The target is a carboxypeptidase regulatory-like domain-containing protein from Planctomycetia, possibly a single domain of it.

Target sequence: MSGRDMNVRMLKWQLNRLGLLLVLPGLVLLPGCADEAWQADTYPAHGTITVNGEPPEGAVVELVASGRSQPDVRNSRPWALVEADGTFALSTYEIGDGAPAGEYDVLIRWPPDASKPSFADRLSGAYSTAEKSPWTFTVKQEENTLPAIEITGAKVQSEERARPPRQAPPGPAVGN

Starting minibinder sequence: MFEEILEKLKGMSIADQFKYIATLFKKMRKRLKKKSEEFYDEAKEELAEYGAGSSEDEEFFFRQFLRSIMQAKKDEQ

Predicted starting complex, target first:
Amino acid sequence: MSGRDMNVRMLKWQLNRLGLLLVLPGLVLLPGCADEAWQADTYPAHGTITVNGEPPEGAVVELVASGRSQPDVRNSRPWALVEADGTFALSTYEIGDGAPAGEYDVLIRWPPDASKPSFADRLSGAYSTAEKSPWTFTVKQEENTLPAIEITGAKVQSEERARPPRQAPPGPAVGN
Amino acid sequence: MFEEILEKLKGMSIADQFKYIATLFKKMRKRLKKKSEEFYDEAKEELAEYGAGSSEDEEFFFRQFLRSIMQAKKDEQ
Repeated sequence: MSGRDMNVRMLKWQLNRLGLLLVLPGLVLLPGCADEAWQADTYPAHGTITVNGEPPEGAVVELVASGRSQPDVRNSRPWALVEADGTFALSTYEIGDGAPAGEYDVLIRWPPDASKPSFADRLSGAYSTAEKSPWTFTVKQEENTLPAIEITGAKVQSEERARPPRQAPPGPAVGN
Repeated sequence: MFEEILEKLKGMSIADQFKYIATLFKKMRKRLKKKSEEFYDEAKEELAEYGAGSSEDEEFFFRQFLRSIMQAKKDEQ
């Protein structure tokens, strides 16, 4: 199998997933999902974040179930968009509803423009997976305030440099 | 809601995915359908350039759609 054939298969698979990505946002808005039996109760959860002493406006905070925690049956990811003042409030099933109780790893990505689809992360992926995250947080059945997140000494990329390096196809790095 | 739909789609064949999506898409409000199409046009270029990334990068990219639609729904209220 030539490298060209592998890329064509990956492209077809990616284009199929792209079609899926377009319809899923619309599906979230469909009737019949209000008061879903599988959804857990949510509790307010708020926090603040700075990067090198400055608010990372437009960064995305995600909570991912940690260890054996299963905050709801589908391990939903509570998320927040960081405001201009560095504050954020978590949303899970609808904007502003908080997060299910449970234990989470805290992930952070900072796209240059949160309103557009992008693989770019101004933090170069430093906090983008559970393995890389230094933060955990337990959401309790009450109002929650996360400990302030203060990232210091970060190399913050410009928009053009925030893109992940393109993963080289295996062929060029391997001897013939 | 969106997590439930994601799990259903992962278990379906491509043909079944299209049928299920087409049924649900008919119920999407016209304004949100337009925003989804605009997001698709921008995402198509980005995904084609970087779509062979890690599964976690693709998960984050995918959830950007969900976040943008949730925000658009809130803005209509």

All structures and effects described here are predicted by a model, and none has been checked by experiment.

## Step 1: R63I

Arg63, in the binder's fourth helix, lies against the target's Arg77 despite their like charges. The mutation R63I is disfavored by the calculation, so the starting design remains the parent, the leading design on which each step builds. The variant cannot be placed reliably on the target. Removing an apparent repulsion is not enough, perhaps because a β-branched hydrocarbon suits this charged patch poorly.

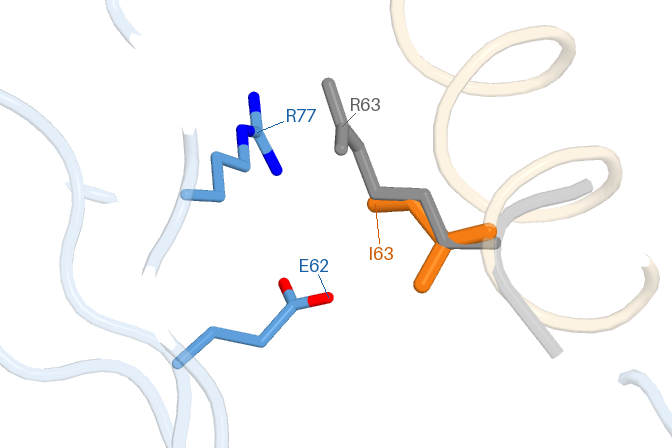
R63I overlaid on the parent's pose near target Glu62 and Arg77, with the old side chain gray, the new one orange and target residues blue. In every panel, a dashed line is a polar contact in that particular model; the text follows the consensus of the predictions, so the two can differ.

## Step 2: D57Y

D57Y replaces a helix 4 aspartate that rests against the target's Phe119. Predicted binding is reduced, and the mutation is dropped. No dependable binding geometry emerges. An aromatic partner for Phe119 looks plausible, but the ring may be too bulky here, and the negative charge is lost.

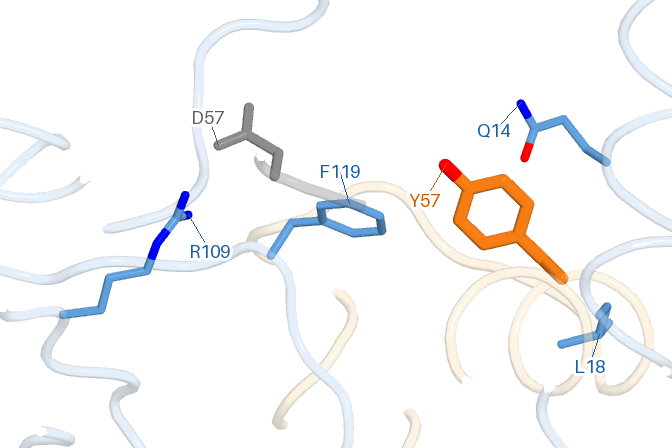
D57Y overlaid on the parent's pose, with target Gln14, Leu18, Arg109 and Phe119.

## Step 3: E46D

Glu46 in binder helix 3 touches the target's Ser118 and Phe119, hydrogen-bonds to the Phe119 backbone and forms a salt bridge with Arg163. Shortening it with E46D is expected to hurt, and glutamate stays. The variant's position is uncertain. Aspartate keeps the charge but lacks one methylene, so it probably cannot reach both the backbone and the arginine.

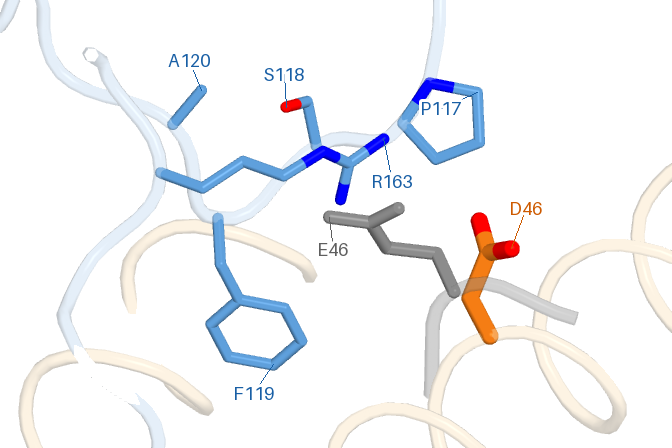
E46D overlaid on the parent's pose, with target Ser118, Phe119 and Arg163.

## Step 4: L6Y/E59K

Leu6 in binder helix 1 has no lasting contact with the target, while Glu59 in helix 4 grazes the target's Arg77. The calculation disfavors L6Y/E59K, and neither change is kept. The complex is poorly defined. A lysine near Arg77 could be repelled, or the tyrosine could disturb the binder's own packing.

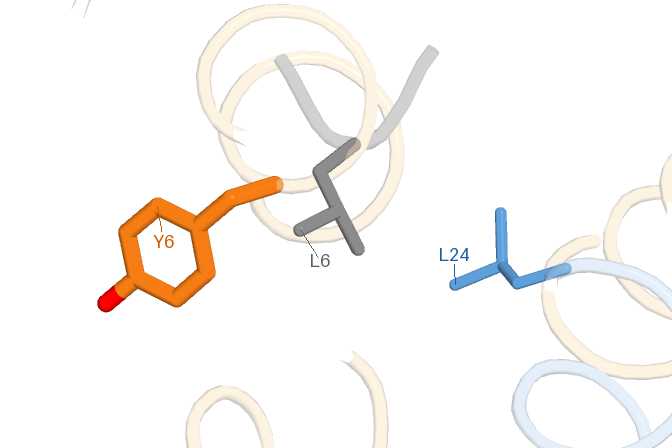
L6Y overlaid on the parent's pose, with target Leu24.

## Step 5: L47V/D57E/E58A/K73R

The binder's Leu47 and Asp57 both contact the target's Phe119, Glu58 pairs with the target's Arg17, and Lys73 has no regular partner. With L47V/D57E/E58A/K73R, predicted binding is reduced and the parent is retained. The model finds no convincing arrangement. Losing the salt bridge or reshaping the surface against Phe119 could be responsible, but the mutations cannot be judged separately.

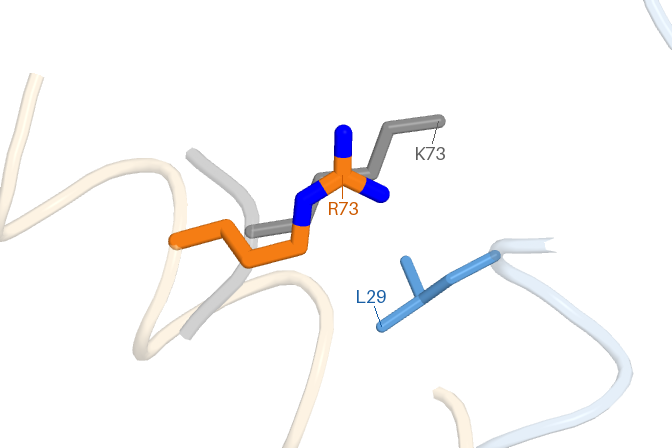
K73R overlaid on the parent's pose, with target Leu29.

## Step 6: F2I/E46R/E59Q/R63G

F2I/E46R/E59Q/R63G alters binder Phe2, which touches the target's Val28; Glu46, which engages the target's Ser118, Phe119 and Arg163; and Glu59 and Arg63, both beside the target's Arg77. Predicted binding is essentially unchanged, and the parent stays.

The binder, however, docks differently. Gln59 lies against the target's Arg77 and hydrogen-bonds to it, Arg46 only brushes the target's Val23, and Ile2 and Gly63 make no persistent contact. Because the interface is different, the tie does not show that these mutations are harmless in the original one.

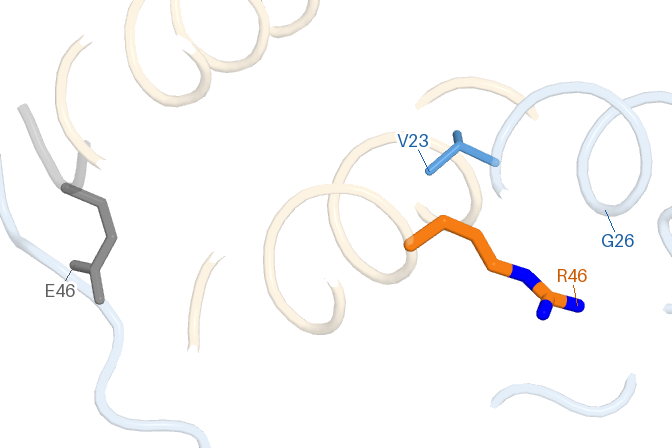
E46R with the parent overlaid on the new pose, showing target Val23 and Gly26.

## Step 7: F60Q

The ring of Phe60 in binder helix 4 lies against the target's Arg109, a strand residue. F60Q is expected to hurt and is not adopted. The resulting placement is unreliable. An aromatic face can support an arginine through packing and cation–π attraction, which a flexible amide probably cannot replace.

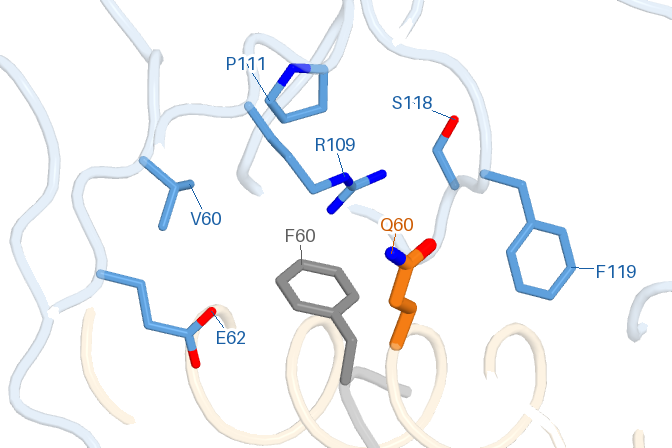
F60Q, with target Val60, Glu62, Arg109 and Phe119.

## Step 8: E3T/Y40I/E56T/F65K

On the target, binder Glu3 touches Arg74, Tyr40 touches Leu18, Glu56 contacts Thr129 and pairs with Arg77, and Phe65 meets Leu21 and Pro25. E3T/Y40I/E56T/F65K is disfavored by the calculation and discarded. No clear docking mode remains. The set removes acids beside arginines and puts a charge against nonpolar residues, and either could be costly.

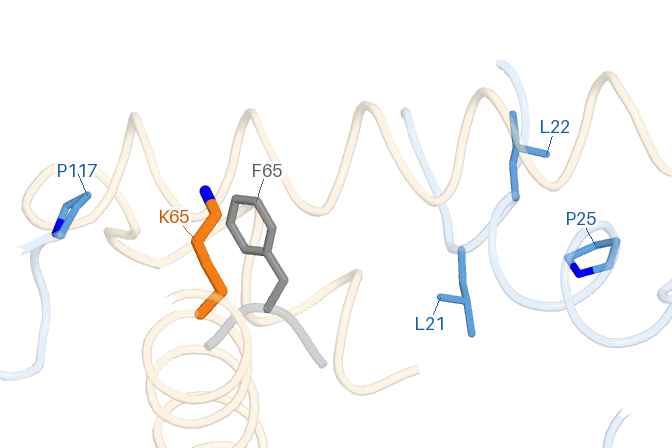
F65K, with target Leu21, Leu22, Pro25 and Pro117.

## Step 9: F2I

F2I, now made alone, changes the helix 1 residue that contacts the target's Val28. Predicted binding is improved, and this variant becomes the parent. The binder shifts, and Ile2 has no consistent target partner, so its contacts do not explain the gain. The smaller side chain may simply let the helices settle differently.

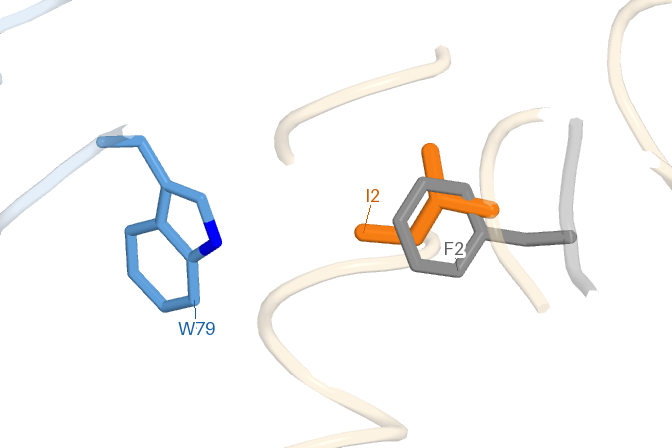
F2I with the previous parent overlaid on the new pose, showing target Trp79.

## Step 10: E46R/E58D

In this parent, binder Glu46 hydrogen-bonds to the target's Ser118 as well as the Phe119 backbone, and still pairs with Arg163. Binder Glu58 now touches Phe119. The double mutation E46R/E58D is expected to hurt, so both glutamates remain. The model cannot settle on a position for the variant. Arg46 would face Arg163 with like charge and could not accept the hydrogen bonds, consistent with its leaving this site in step 6, though Asp58 may also contribute.

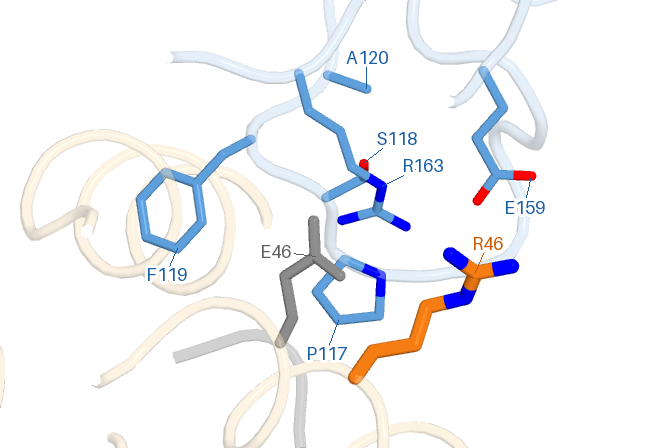
E46R overlaid on the parent's pose, with target Ser118, Phe119, Glu159 and Arg163.

## Step 11: E4G/F61D/Q64H/M70V

Binder Glu4 touches the target's Trp38 and pairs with Arg74, although it is also near Glu36. In helix 4, Phe61 covers the target's Pro117, Ser118 and Phe119, Gln64 meets Val60, and Met70 meets Trp79, Glu94 and Ile95. E4G/F61D/Q64H/M70V is strongly disfavored by the calculation and is set aside. No trustworthy complex results. Trading a contacting ring for a carboxylate is a likely cause, but the other changes are not excluded.

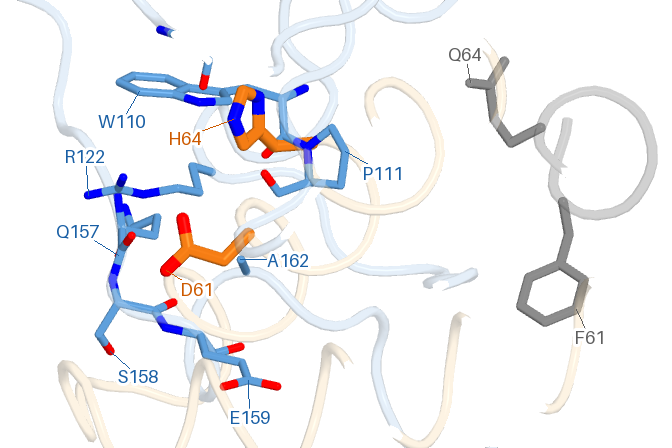
Q64H and F61D overlaid on the parent's pose, with target Trp110, Pro111, Arg122 and Glu159.

## Step 12: F61E

F61E changes only the binder ring that covers the target's Pro117–Phe119 loop. Predicted binding is greatly reduced, and Phe61 is kept. Again the binder has no well-defined position. An acid here is damaging by itself, probably because it gives up nonpolar packing against proline and phenylalanine and is costly to shield from water. The same chemistry could account for step 11.

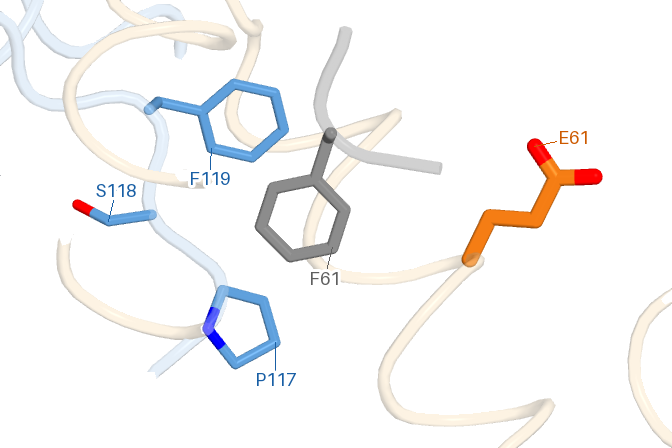
F61E overlaid on the parent's pose, with target Pro117, Ser118 and Phe119.

## Step 13: S68K

Ser68 in binder helix 4 makes no sustained contact with the target. S68K is expected to help greatly, and it is carried into the new parent.

Lys68 lies along the target's Ser115 and hydrogen-bonds to its backbone. The binder also shifts, bringing its Glu49 against the target's Arg166, Gln64 against Pro117 and Gln71 against Ile95. Lysine probably spans a gap that serine cannot, offering its ammonium group to a backbone carbonyl, and the wider adjustment may supply part of the gain.

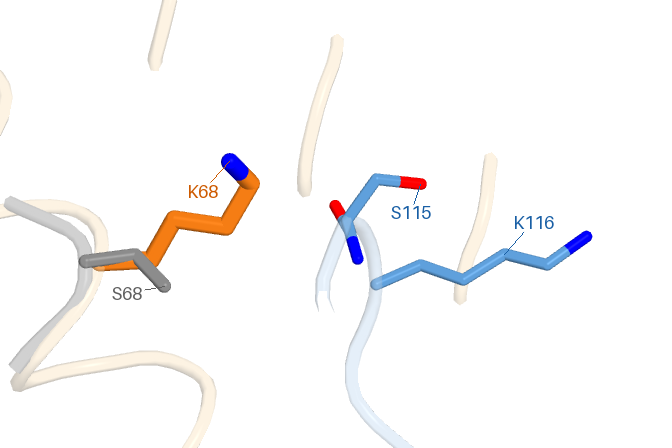
S68K, with target Ser115 and Lys116.

## Step 14: Q17R/L47A/F60Y/R67H

Binder Gln17 in helix 2 has no stable target partner, and Leu47 now only skims the target's Phe119. Phe60 contacts the target's Val60 and Arg109, while Arg67 touches Trp79 and forms a salt bridge with Glu62. The calculation favors Q17R/L47A/F60Y/R67H, and all four mutations pass into the parent.

Tyr60 preserves the ring's contacts, His67 keeps Trp79 but not the salt bridge, Ala47 still skims Phe119, and binder Arg17 remains unengaged. As the binder shifts, its Glu7 pairs with the target's Arg74 and Met70 gains contact with Trp79, while Glu58 leaves Phe119 and Lys68 loses its hydrogen bond. No single mutation can be credited, although tolerance of Tyr60, unlike Gln60, suggests that a ring matters there.

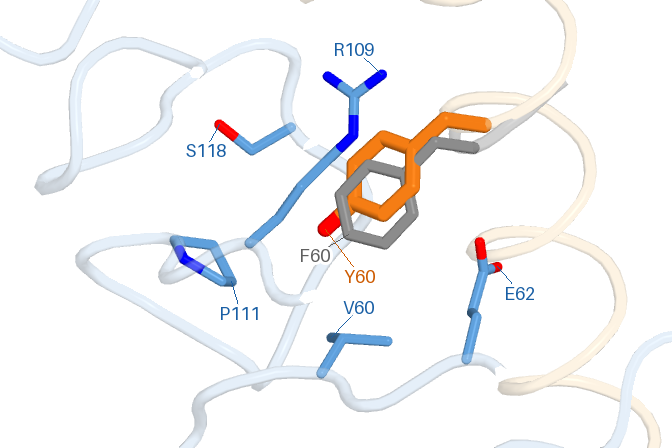
F60Y with the previous parent overlaid on the new pose, showing target Val60, Glu62 and Arg109.

## Step 15: E4N/M12S/E42D/E59A

Binder Glu4 forms a salt bridge with the target's Arg74, Glu42 rests on Lys116, and Glu59 lightly touches Arg77. Met12, in a binder loop, has no regular target contact. Predicted binding falls sharply with E4N/M12S/E42D/E59A, and the parent stands. The variant's docking is uncertain. Removing or shortening acids that face basic residues plausibly weakens the attraction, though Ser12 could also affect the fold.

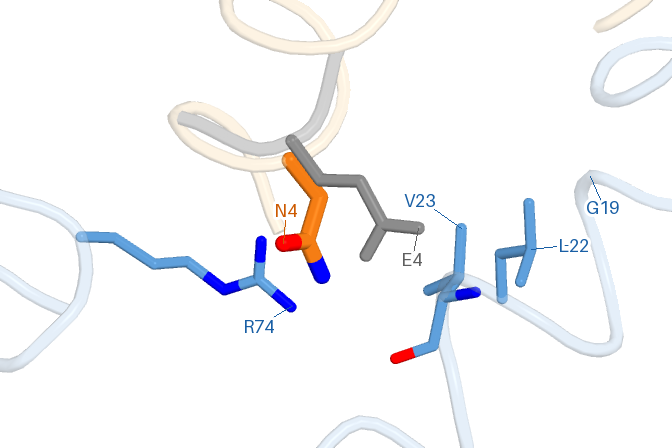
E4N overlaid on the parent's pose, with target Leu22, Val23 and Arg74.

## Step 16: A52G

Ala52, in the loop between binder helices 3 and 4, makes marginal contact with the target's Gln167. A52G is expected to hurt, so alanine is retained.

Gly52 loses that contact. Binder Arg63 gains a salt bridge with the target's Glu62 and contact with Trp79, but Glu3 leaves Arg74, and Glu46 loses both its packing and its backbone hydrogen bond at Phe119. A more flexible loop may position helix 3 less well.

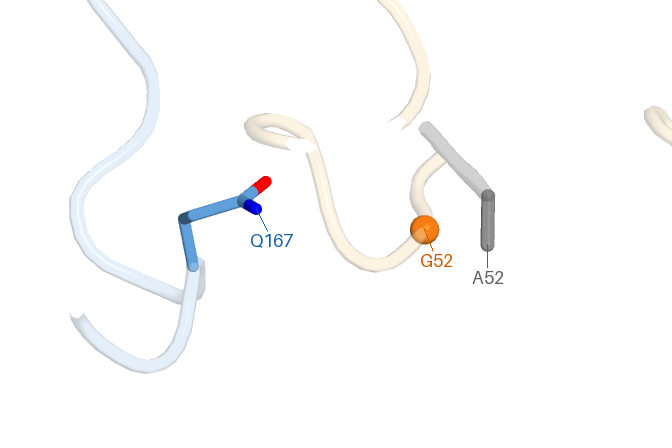
A52G, with target Gln167.

## Step 17: A48E/Q64A

Ala48 in binder helix 3 just reaches the target's Gln167, and Gln64 in helix 4 lies against Pro117. A48E/Q64A is favored by the calculation and becomes the parent.

Glu48 hydrogen-bonds to Gln167 through the backbone, while Ala64 only grazes the target's Trp79. In the shifted complex, binder Ala47 also forms a backbone hydrogen bond to Gln167, Ala52 rests against it, and Glu4 meets the target's Trp38. Binder Glu3 and Glu4 let go of Arg74, and Met70 of Trp79. Closer engagement of Gln167 may explain the gain, but neither mutation is isolated, and the new hydrogen bonds do not show a need for glutamate.

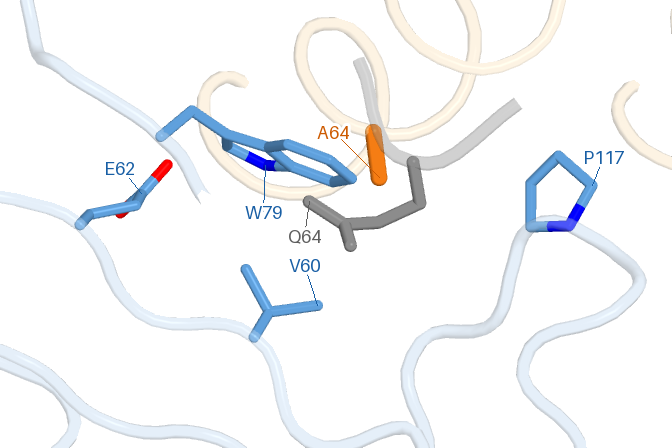
Q64A, with target Val60, Glu62, Trp79 and Pro117.

## What the target asks of a binder

The best design overall is that of step 17, carrying F2I/Q17R/L47A/A48E/F60Y/Q64A/R67H/S68K. Its predicted binding is greatly improved over the start, and its interface is modelled with confidence.

Final sequence: MIEEILEKLKGMSIADRFKYIATLFKKMRKRLKKKSEEFYDEAKEEAEEYGAGSSEDEEYFFRAFLHKIMQAKKDEQ

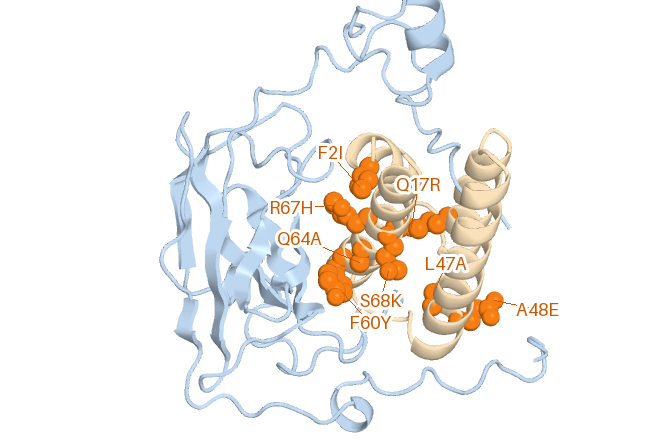
The whole final complex, with the target pale blue, the binder pale orange and side chains that differ from the start as orange spheres.

The predictions favor an interface carried mainly by binder helices 3 and 4, around the target's Ser115–Phe119 loop. Single mutations support a nonpolar ring at binder position 61 against Pro117–Phe119, an aromatic at 60 against Arg109, and a full-length glutamate at 46 to reach Ser118, Phe119 and Arg163. They also support lysine at 68, whose hydrogen bond to the Ser115 backbone is present again in the final model, and the small aspartate at 57, which ends up paired with Arg109.

Other preferences rest mainly on the modelled contacts. Acids meet the target's arginines: binder Glu7 at Arg74, Glu56 and Glu59 at Arg77, and Glu49 at Arg166. Binder Tyr50 lies across Phe119 and Arg163–Arg166, and the backbone around positions 47–49 holds Gln167. Binder Arg63 pairs with the target's Glu62 and joins His67 against Trp79, while Met70 and Lys74 cover Ile95.

The calculations argue most strongly against an acid at binder position 61. They also disfavor losing the ring at 60, shortening the acid at 46, tyrosine at 57, isoleucine at 63, glycine at 52, and sets of mutations that strip acids from beside the target's basic residues.